Interviewer: What surface does this minibinder cover on its target, small nuclear ribonucleoprotein G?

Designer: Mostly β-strands, with an exposed backbone edge, hydrophobic side chains and flanking charges, plus a neighboring loop. All structures and outcomes here are model predictions, so experiments might show otherwise.

Interviewer: The target sequence is: MSKAHPPELKKFMDKKLSLKLNGGRHVQGILRGFDPFMNFVIDECVEMATSGQQNNIGMVVIRGNSIIILEALELV

The starting binder is: MRRRSAEEADGDLFWARSPRDTLRAFARRLRRRYGAAIARAFRRLVREEFGGMDDDQVRAGLRHLFRRFAEEVRRAQ

Structure prediction before any mutation:
Amino acid sequence: MSKAHPPELKKFMDKKLSLKLNGGRHVQGILRGFDPFMNFVIDECVEMATSGQQNNIGMVVIRGNSIIILEALELV
Amino acid sequence: MRRRSAEEADGDLFWARSPRDTLRAFARRLRRRYGAAIARAFRRLVREEFGGMDDDQVRAGLRHLFRRFAEEVRRAQ
């Protein structure tokens, strides 16, 4: 089964997160939803390019199995 | 027939121009990965929760939508 449990993810709802993805990609955004199949809906998503440039994406769906590290940027 | 894409994709990320369009793309992903029944349930919930609402209202309601969706998936199993 998946690594993350739905109850644990509920406390991250509407919180700004930092997500490290496969391939060294890094995004930040607000958790708006997730499904039992570990897909995440992130809003106000910004990708932190290795150049230092920040790319605004908006609302995005991220596959959960692509997330290496999920970290809250505000108190949970 | 060539249409402007409702979503953009880049590796593990995909998005669209609006929250409602992003939820439609989410439903299409659900269908491809997990089947039509789950996708239909999600689309029905989107209609019930957000019919006639603007983007800000959709954003504000996503927590409730996904809580209801999780319940629907459990019942469908």

The first round makes the binder mutation Tyr34→Gln, in helix 2, where tyrosine rests on target Phe37. What happens?

Designer: Predicted binding is stronger, making this the incumbent, the design that subsequent mutations build on and must beat. Glutamine keeps that contact, and binder Phe69 also reaches target Phe37, perhaps given more room.

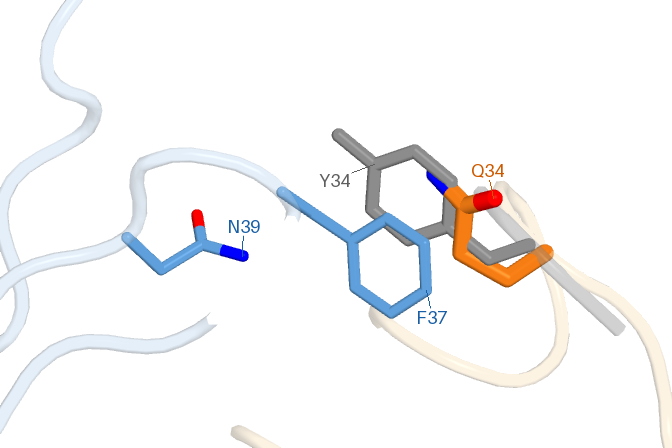
Tyr34→Gln, with the old side chain gray, the new one orange, and target Phe37 and Asn39 blue. Dashes in these pictures mark polar contacts in a single prediction; the text counts only contacts that most of the models share.

Interviewer: In the binder's strand, Phe14 touches target Val61 and pairs with its backbone. What about Phe14→Tyr?

Designer: It underperforms in silico. Both contacts survive, while backbone bonds to target Arg32 and Arg63 disappear elsewhere, for no obvious local reason.

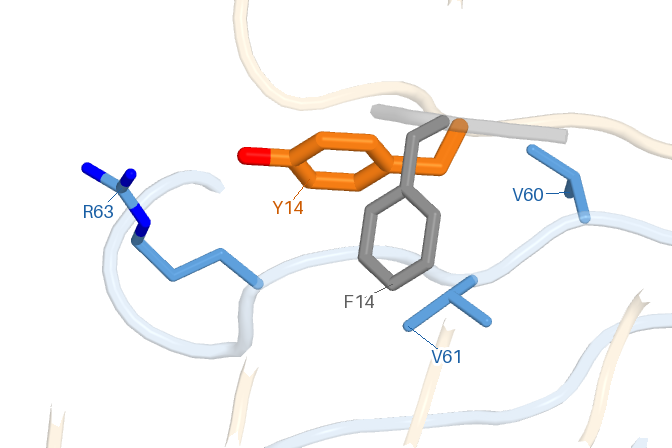
Phe14→Tyr beside target Val60, Val61 and Arg63.

Interviewer: And Phe66→Trp, where helix 4 lies against target Gly33 and Val41?

Designer: A large predicted loss. No reliable bound arrangement emerges, suggesting the bigger ring cannot fit.

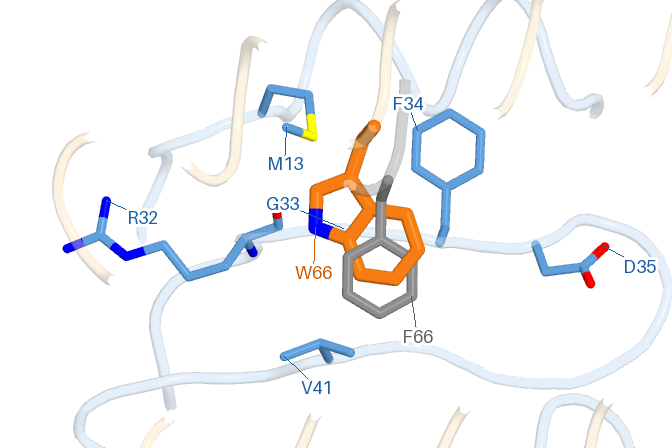
Phe66→Trp near target Gly33, Phe34 and Val41.

Interviewer: Asp12→Gln changes a loop residue that hydrogen-bonds to target Ser66 and holds target Arg63 by backbone and salt bridge.

Designer: Computed binding goes down. Glutamine finds hydrogen bonds to target Asn22 and Arg25, but these apparently cannot replace the lost charge pairing.

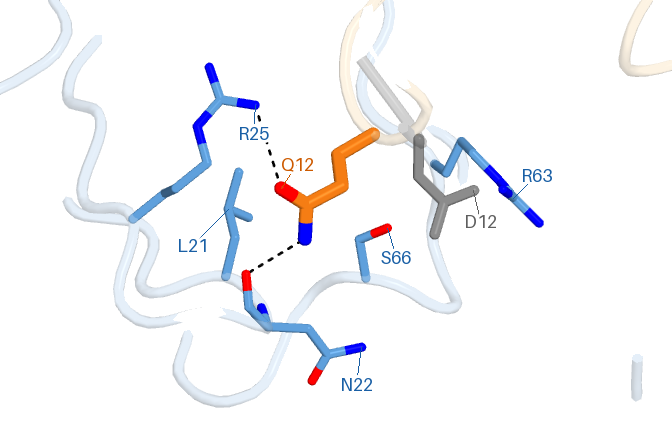
Asp12→Gln among target Asn22, Arg25, Arg63 and Ser66.

Interviewer: How does Phe66→Tyr fare, back over target Gly33 and Val41?

Designer: Predicted binding is far weaker, and the binder's placement becomes uncertain. As with tryptophan, space is probably short, and burying a hydroxyl may add a cost.

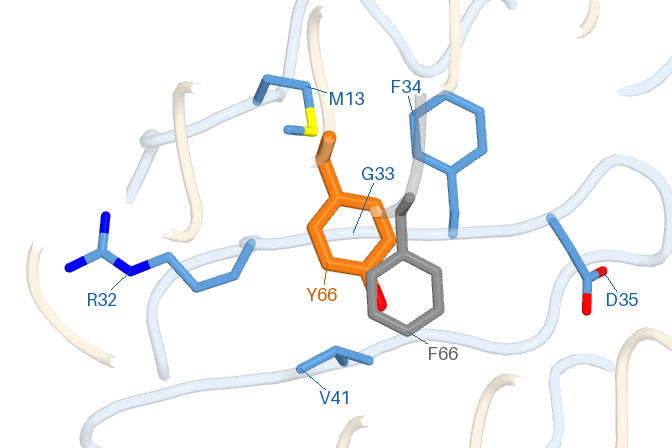
Phe66→Tyr near target Gly33, Phe34 and Val41.

Interviewer: Nearby, Phe69→Ile replaces a ring touching target Asp35 and Phe37.

Designer: The calculation disfavors it. Isoleucine makes no lasting target contact, presumably lacking the reach.

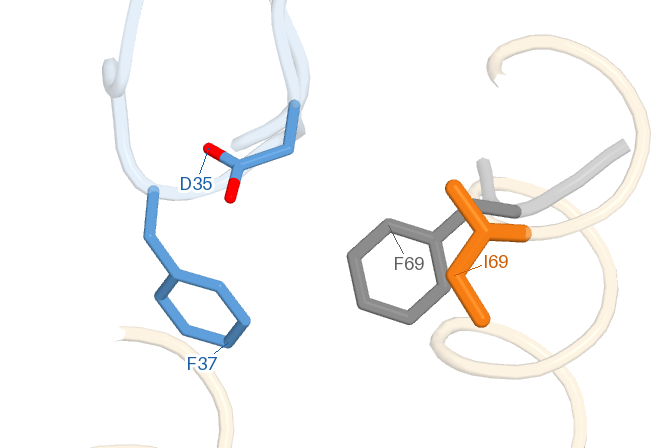
Phe69→Ile with target Asp35 and Phe37.

Interviewer: Also in helix 4, binder Arg59 forms a salt bridge with target Asp43. What does Arg59→Gln do?

Designer: Computed binding drops sharply, with no dependable model of the complex. Neutral, shorter glutamine cannot supply that bridge, which seems to be an anchor.

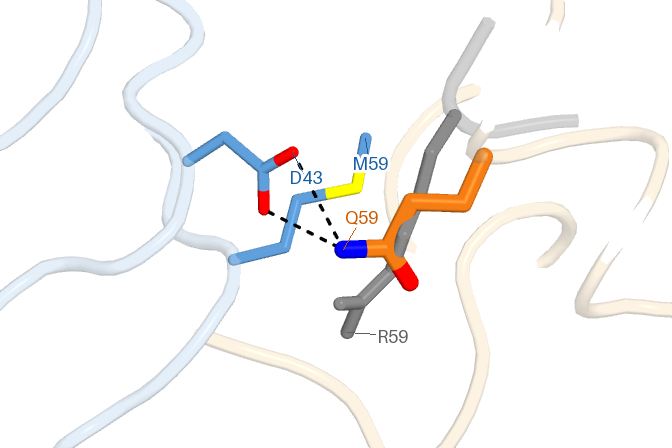
Arg59→Gln with target Asp43 and Met59.

Interviewer: What of Ala70→Tyr, where the same helix meets target Pro36?

Designer: Predicted binding is weaker. Tyrosine touches target Phe34 and bonds to its backbone, but binder Asp10 and Asp12 lose their salt bridges. The bulk may disturb the fit farther away.

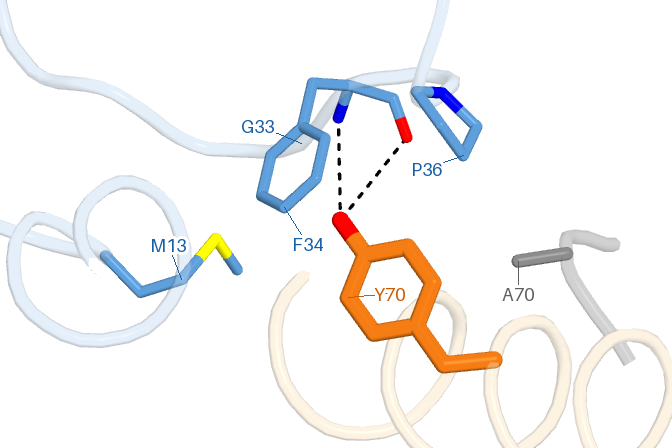
Ala70→Tyr beside target Phe34 and Pro36.

Interviewer: Phe14→Pro returns to the strand position paired with target Val61.

Designer: It is a predicted loss. The binder shifts, and proline touches target Ile57 instead. Proline has no backbone amide hydrogen, which likely explains the broken pairing.

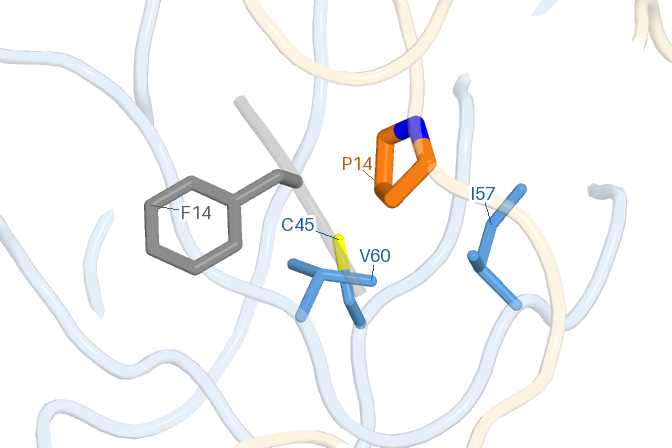
Phe14→Pro near target Ile57 and Val60, with the old binder laid onto the new pose.

Interviewer: And Trp15→Pro next door, where tryptophan covers target Ile57 and Val60?

Designer: This underperforms the incumbent in silico. Proline touches both, but contacts elsewhere go, including a salt bridge to target Arg25. It may distort the strand.

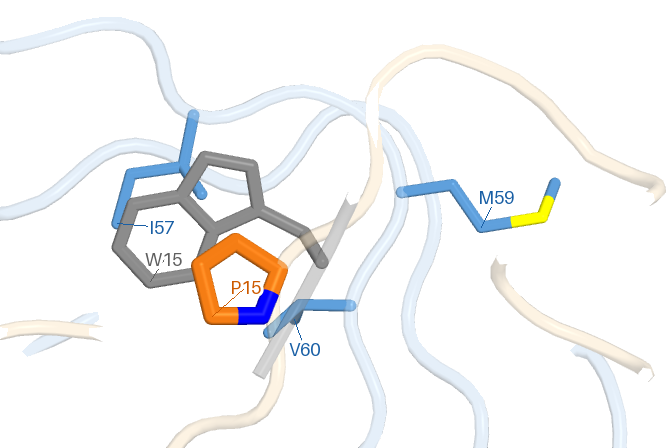
Trp15→Pro against target Ile57, Met59 and Val60.

Interviewer: In helix 2, binder Phe26 sits against target Asp35, Asn39 and Val61. What follows from Phe26→Lys?

Designer: The calculation strongly disfavors it and cannot place the binder convincingly. Burying a charge beside valine is probably costly, even with an aspartate nearby.

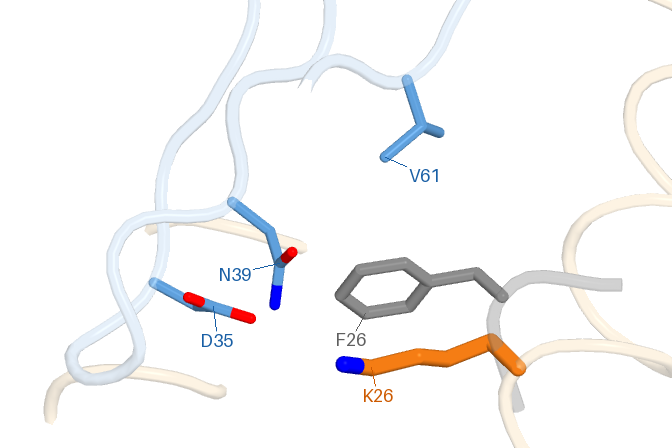
Phe26→Lys laid onto the earlier design's pose, near target Asp35, Asn39 and Val61.

Interviewer: Ala25→Ile alters its neighbor, which has no consistent target contact.

Designer: Computed binding goes up, and this becomes the incumbent. Isoleucine only grazes target Val61, perhaps extending the hydrophobic cover. Other contacts come and go, so the cause is uncertain.

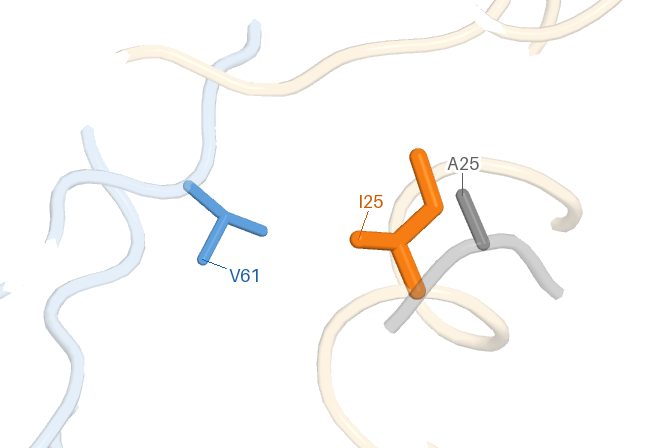
Ala25→Ile beside target Val61.

Interviewer: Binder Phe26 now touches target Phe34, Asp35, Asn39, Val41 and Val61. How about Phe26→Ile?

Designer: A predicted gain, which is carried forward. Isoleucine retains only target Asn39 and Val61, but the binder shifts, and its Ala16 pairs with the backbone of target Met59. The compact side chain may let the strand settle further along that edge.

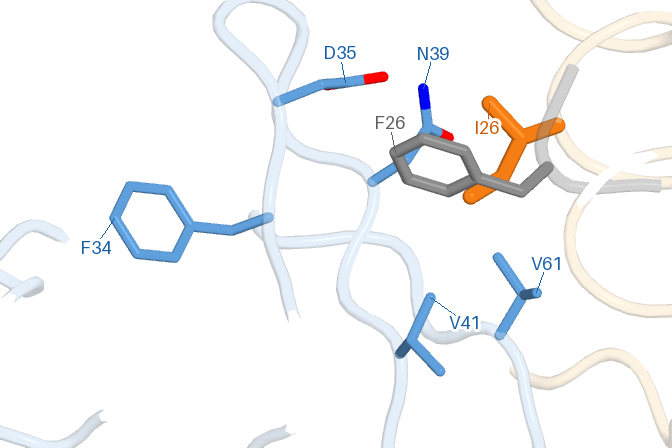
Phe26→Ile among target Phe34, Asp35, Asn39, Val41 and Val61.

Interviewer: With binder Ile25 now resting on target Val61, what does Ile25→Leu give?

Designer: Weaker predicted binding. Leucine keeps the contact, but backbone bonds to target Met59 and Arg63 vanish. Its different branching may unseat the strand.

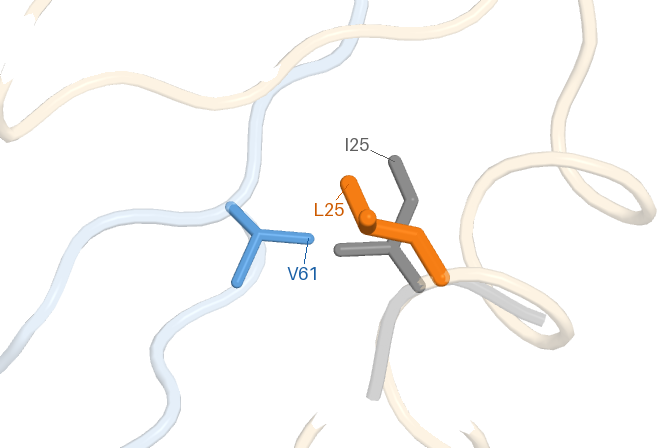
Ile25→Leu beside target Val61.

Interviewer: Thr22→Leu lies a helical turn away, over target Val41, Met59 and Val61.

Designer: Computed binding falls. Leucine adds target Val60, while binder Ile26 loses target Asn39. A larger residue could be propping the helix away.

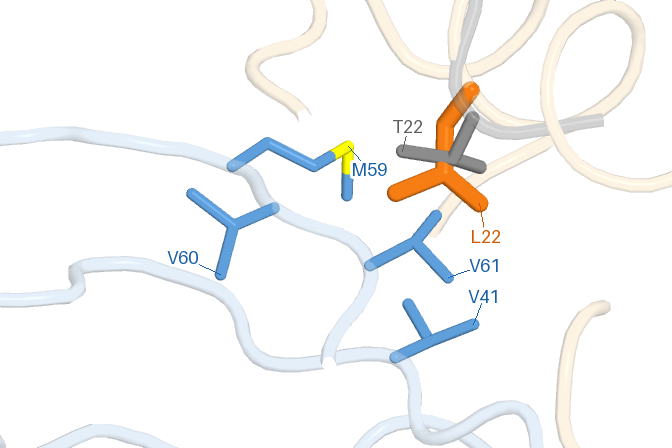
Thr22→Leu against target Val41, Met59, Val60 and Val61.

Interviewer: And Ile26→Met, at the contact with target Asn39 and Val61?

Designer: It underperforms in silico by a wide margin. Methionine also reaches target Asp35 and Val41, as phenylalanine does, while binder Thr22 loses target Val61. Compactness seems to matter here, though the contacts hardly explain so large a drop.

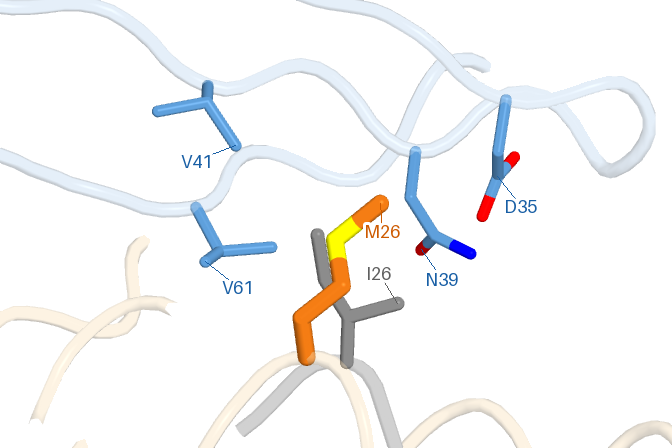
Ile26→Met among target Asp35, Asn39, Val41 and Val61.

Interviewer: In helix 3, Ile38→Val trims a side chain touching target Phe37.

Designer: Predicted binding is essentially unchanged, so the incumbent stays. Valine makes the same contact, suggesting the extra carbon matters little.

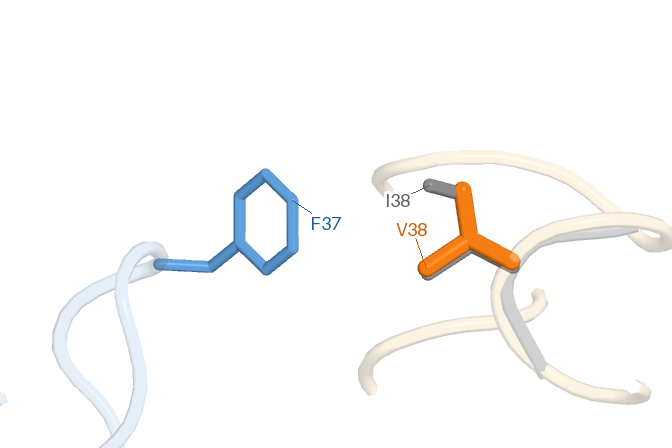
Ile38→Val beside target Phe37.

Interviewer: What about Ala16→Ile, in the loop where alanine touches target Met59 and bonds to its backbone?

Designer: It is disfavored by the calculation. Isoleucine merely brushes target Ile57, Met59 and Val60, and backbone bonds to target Met59, Val61 and Arg63 are lost. Its bulk probably pries the strands apart.

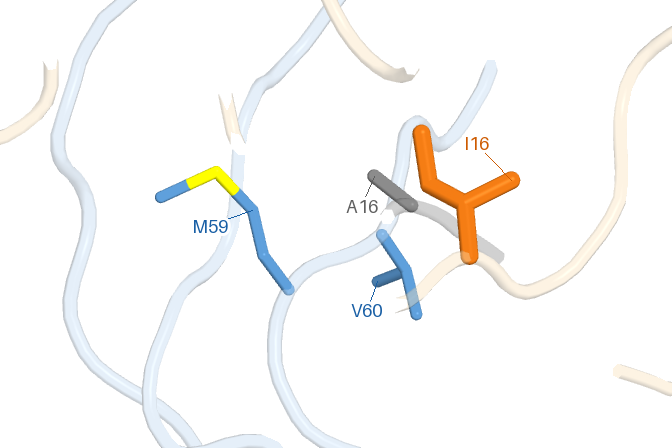
Ala16→Ile near target Met59 and Val60.

Interviewer: Binder Phe14 still pairs with target Val61, its ring touching that residue and target Arg63. How does Phe14→Val compare?

Designer: It outperforms the incumbent in silico and replaces it. Valine keeps only the backbone bond, while binder Trp15 gains a hydrogen bond to the backbone of target Ile57. Considering tyrosine and proline too, a small, strand-favoring residue seems more useful here than a ring.

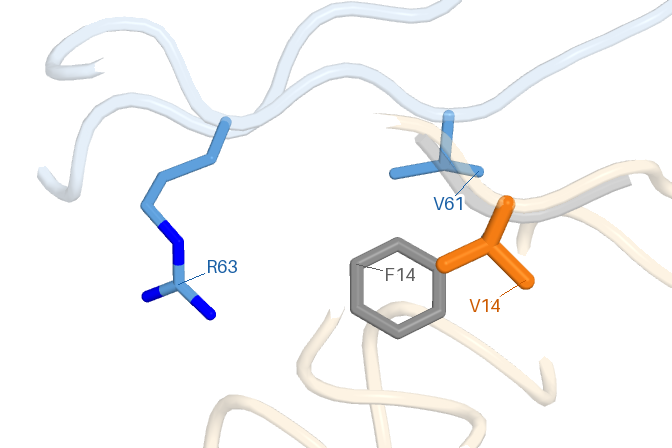
Phe14→Val beside target Val61 and Arg63.

Interviewer: Which design ranks highest overall?

Designer: The one combining Phe14→Val, Ala25→Ile, Phe26→Ile and Tyr34→Gln. Its predicted binding is far stronger than the starting binder's, and its interface is modelled with confidence.

Its sequence is: MRRRSAEEADGDLVWARSPRDTLRIIARRLRRRQGAAIARAFRRLVREEFGGMDDDQVRAGLRHLFRRFAEEVRRAQ

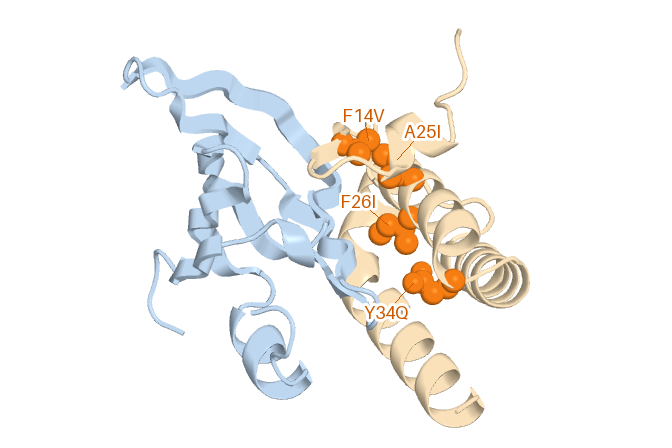
The final complex, with the target pale blue, the binder pale orange, and side chains that differ from the start as orange spheres.

Interviewer: So what does this target want from a binder?

Designer: The predictions favor backbone pairing along target Met59, Val61 and Arg63. On the binder, that goes with small Ala16, Trp15 against target Ile57, strand-forming Val14, and acidic Asp12 facing target Arg63. Helix 2 does best with compact, β-branched Thr22, Ile25 and Ile26 around target Val61, and Gln34 beside target Phe37.

In helix 4, they favor unmodified Phe66 over target Gly33 and Val41, aromatic Phe69 reaching target Phe37, and positive Arg59 opposite target Asp43.

They disfavor proline in the binder's strand, neutralized salt bridges, lysine or methionine at position 26, and added bulk at 16, 22, 66 or 70. Extra side-chain contacts appear to count for less than keeping the backbone pairing and charge pairs in place.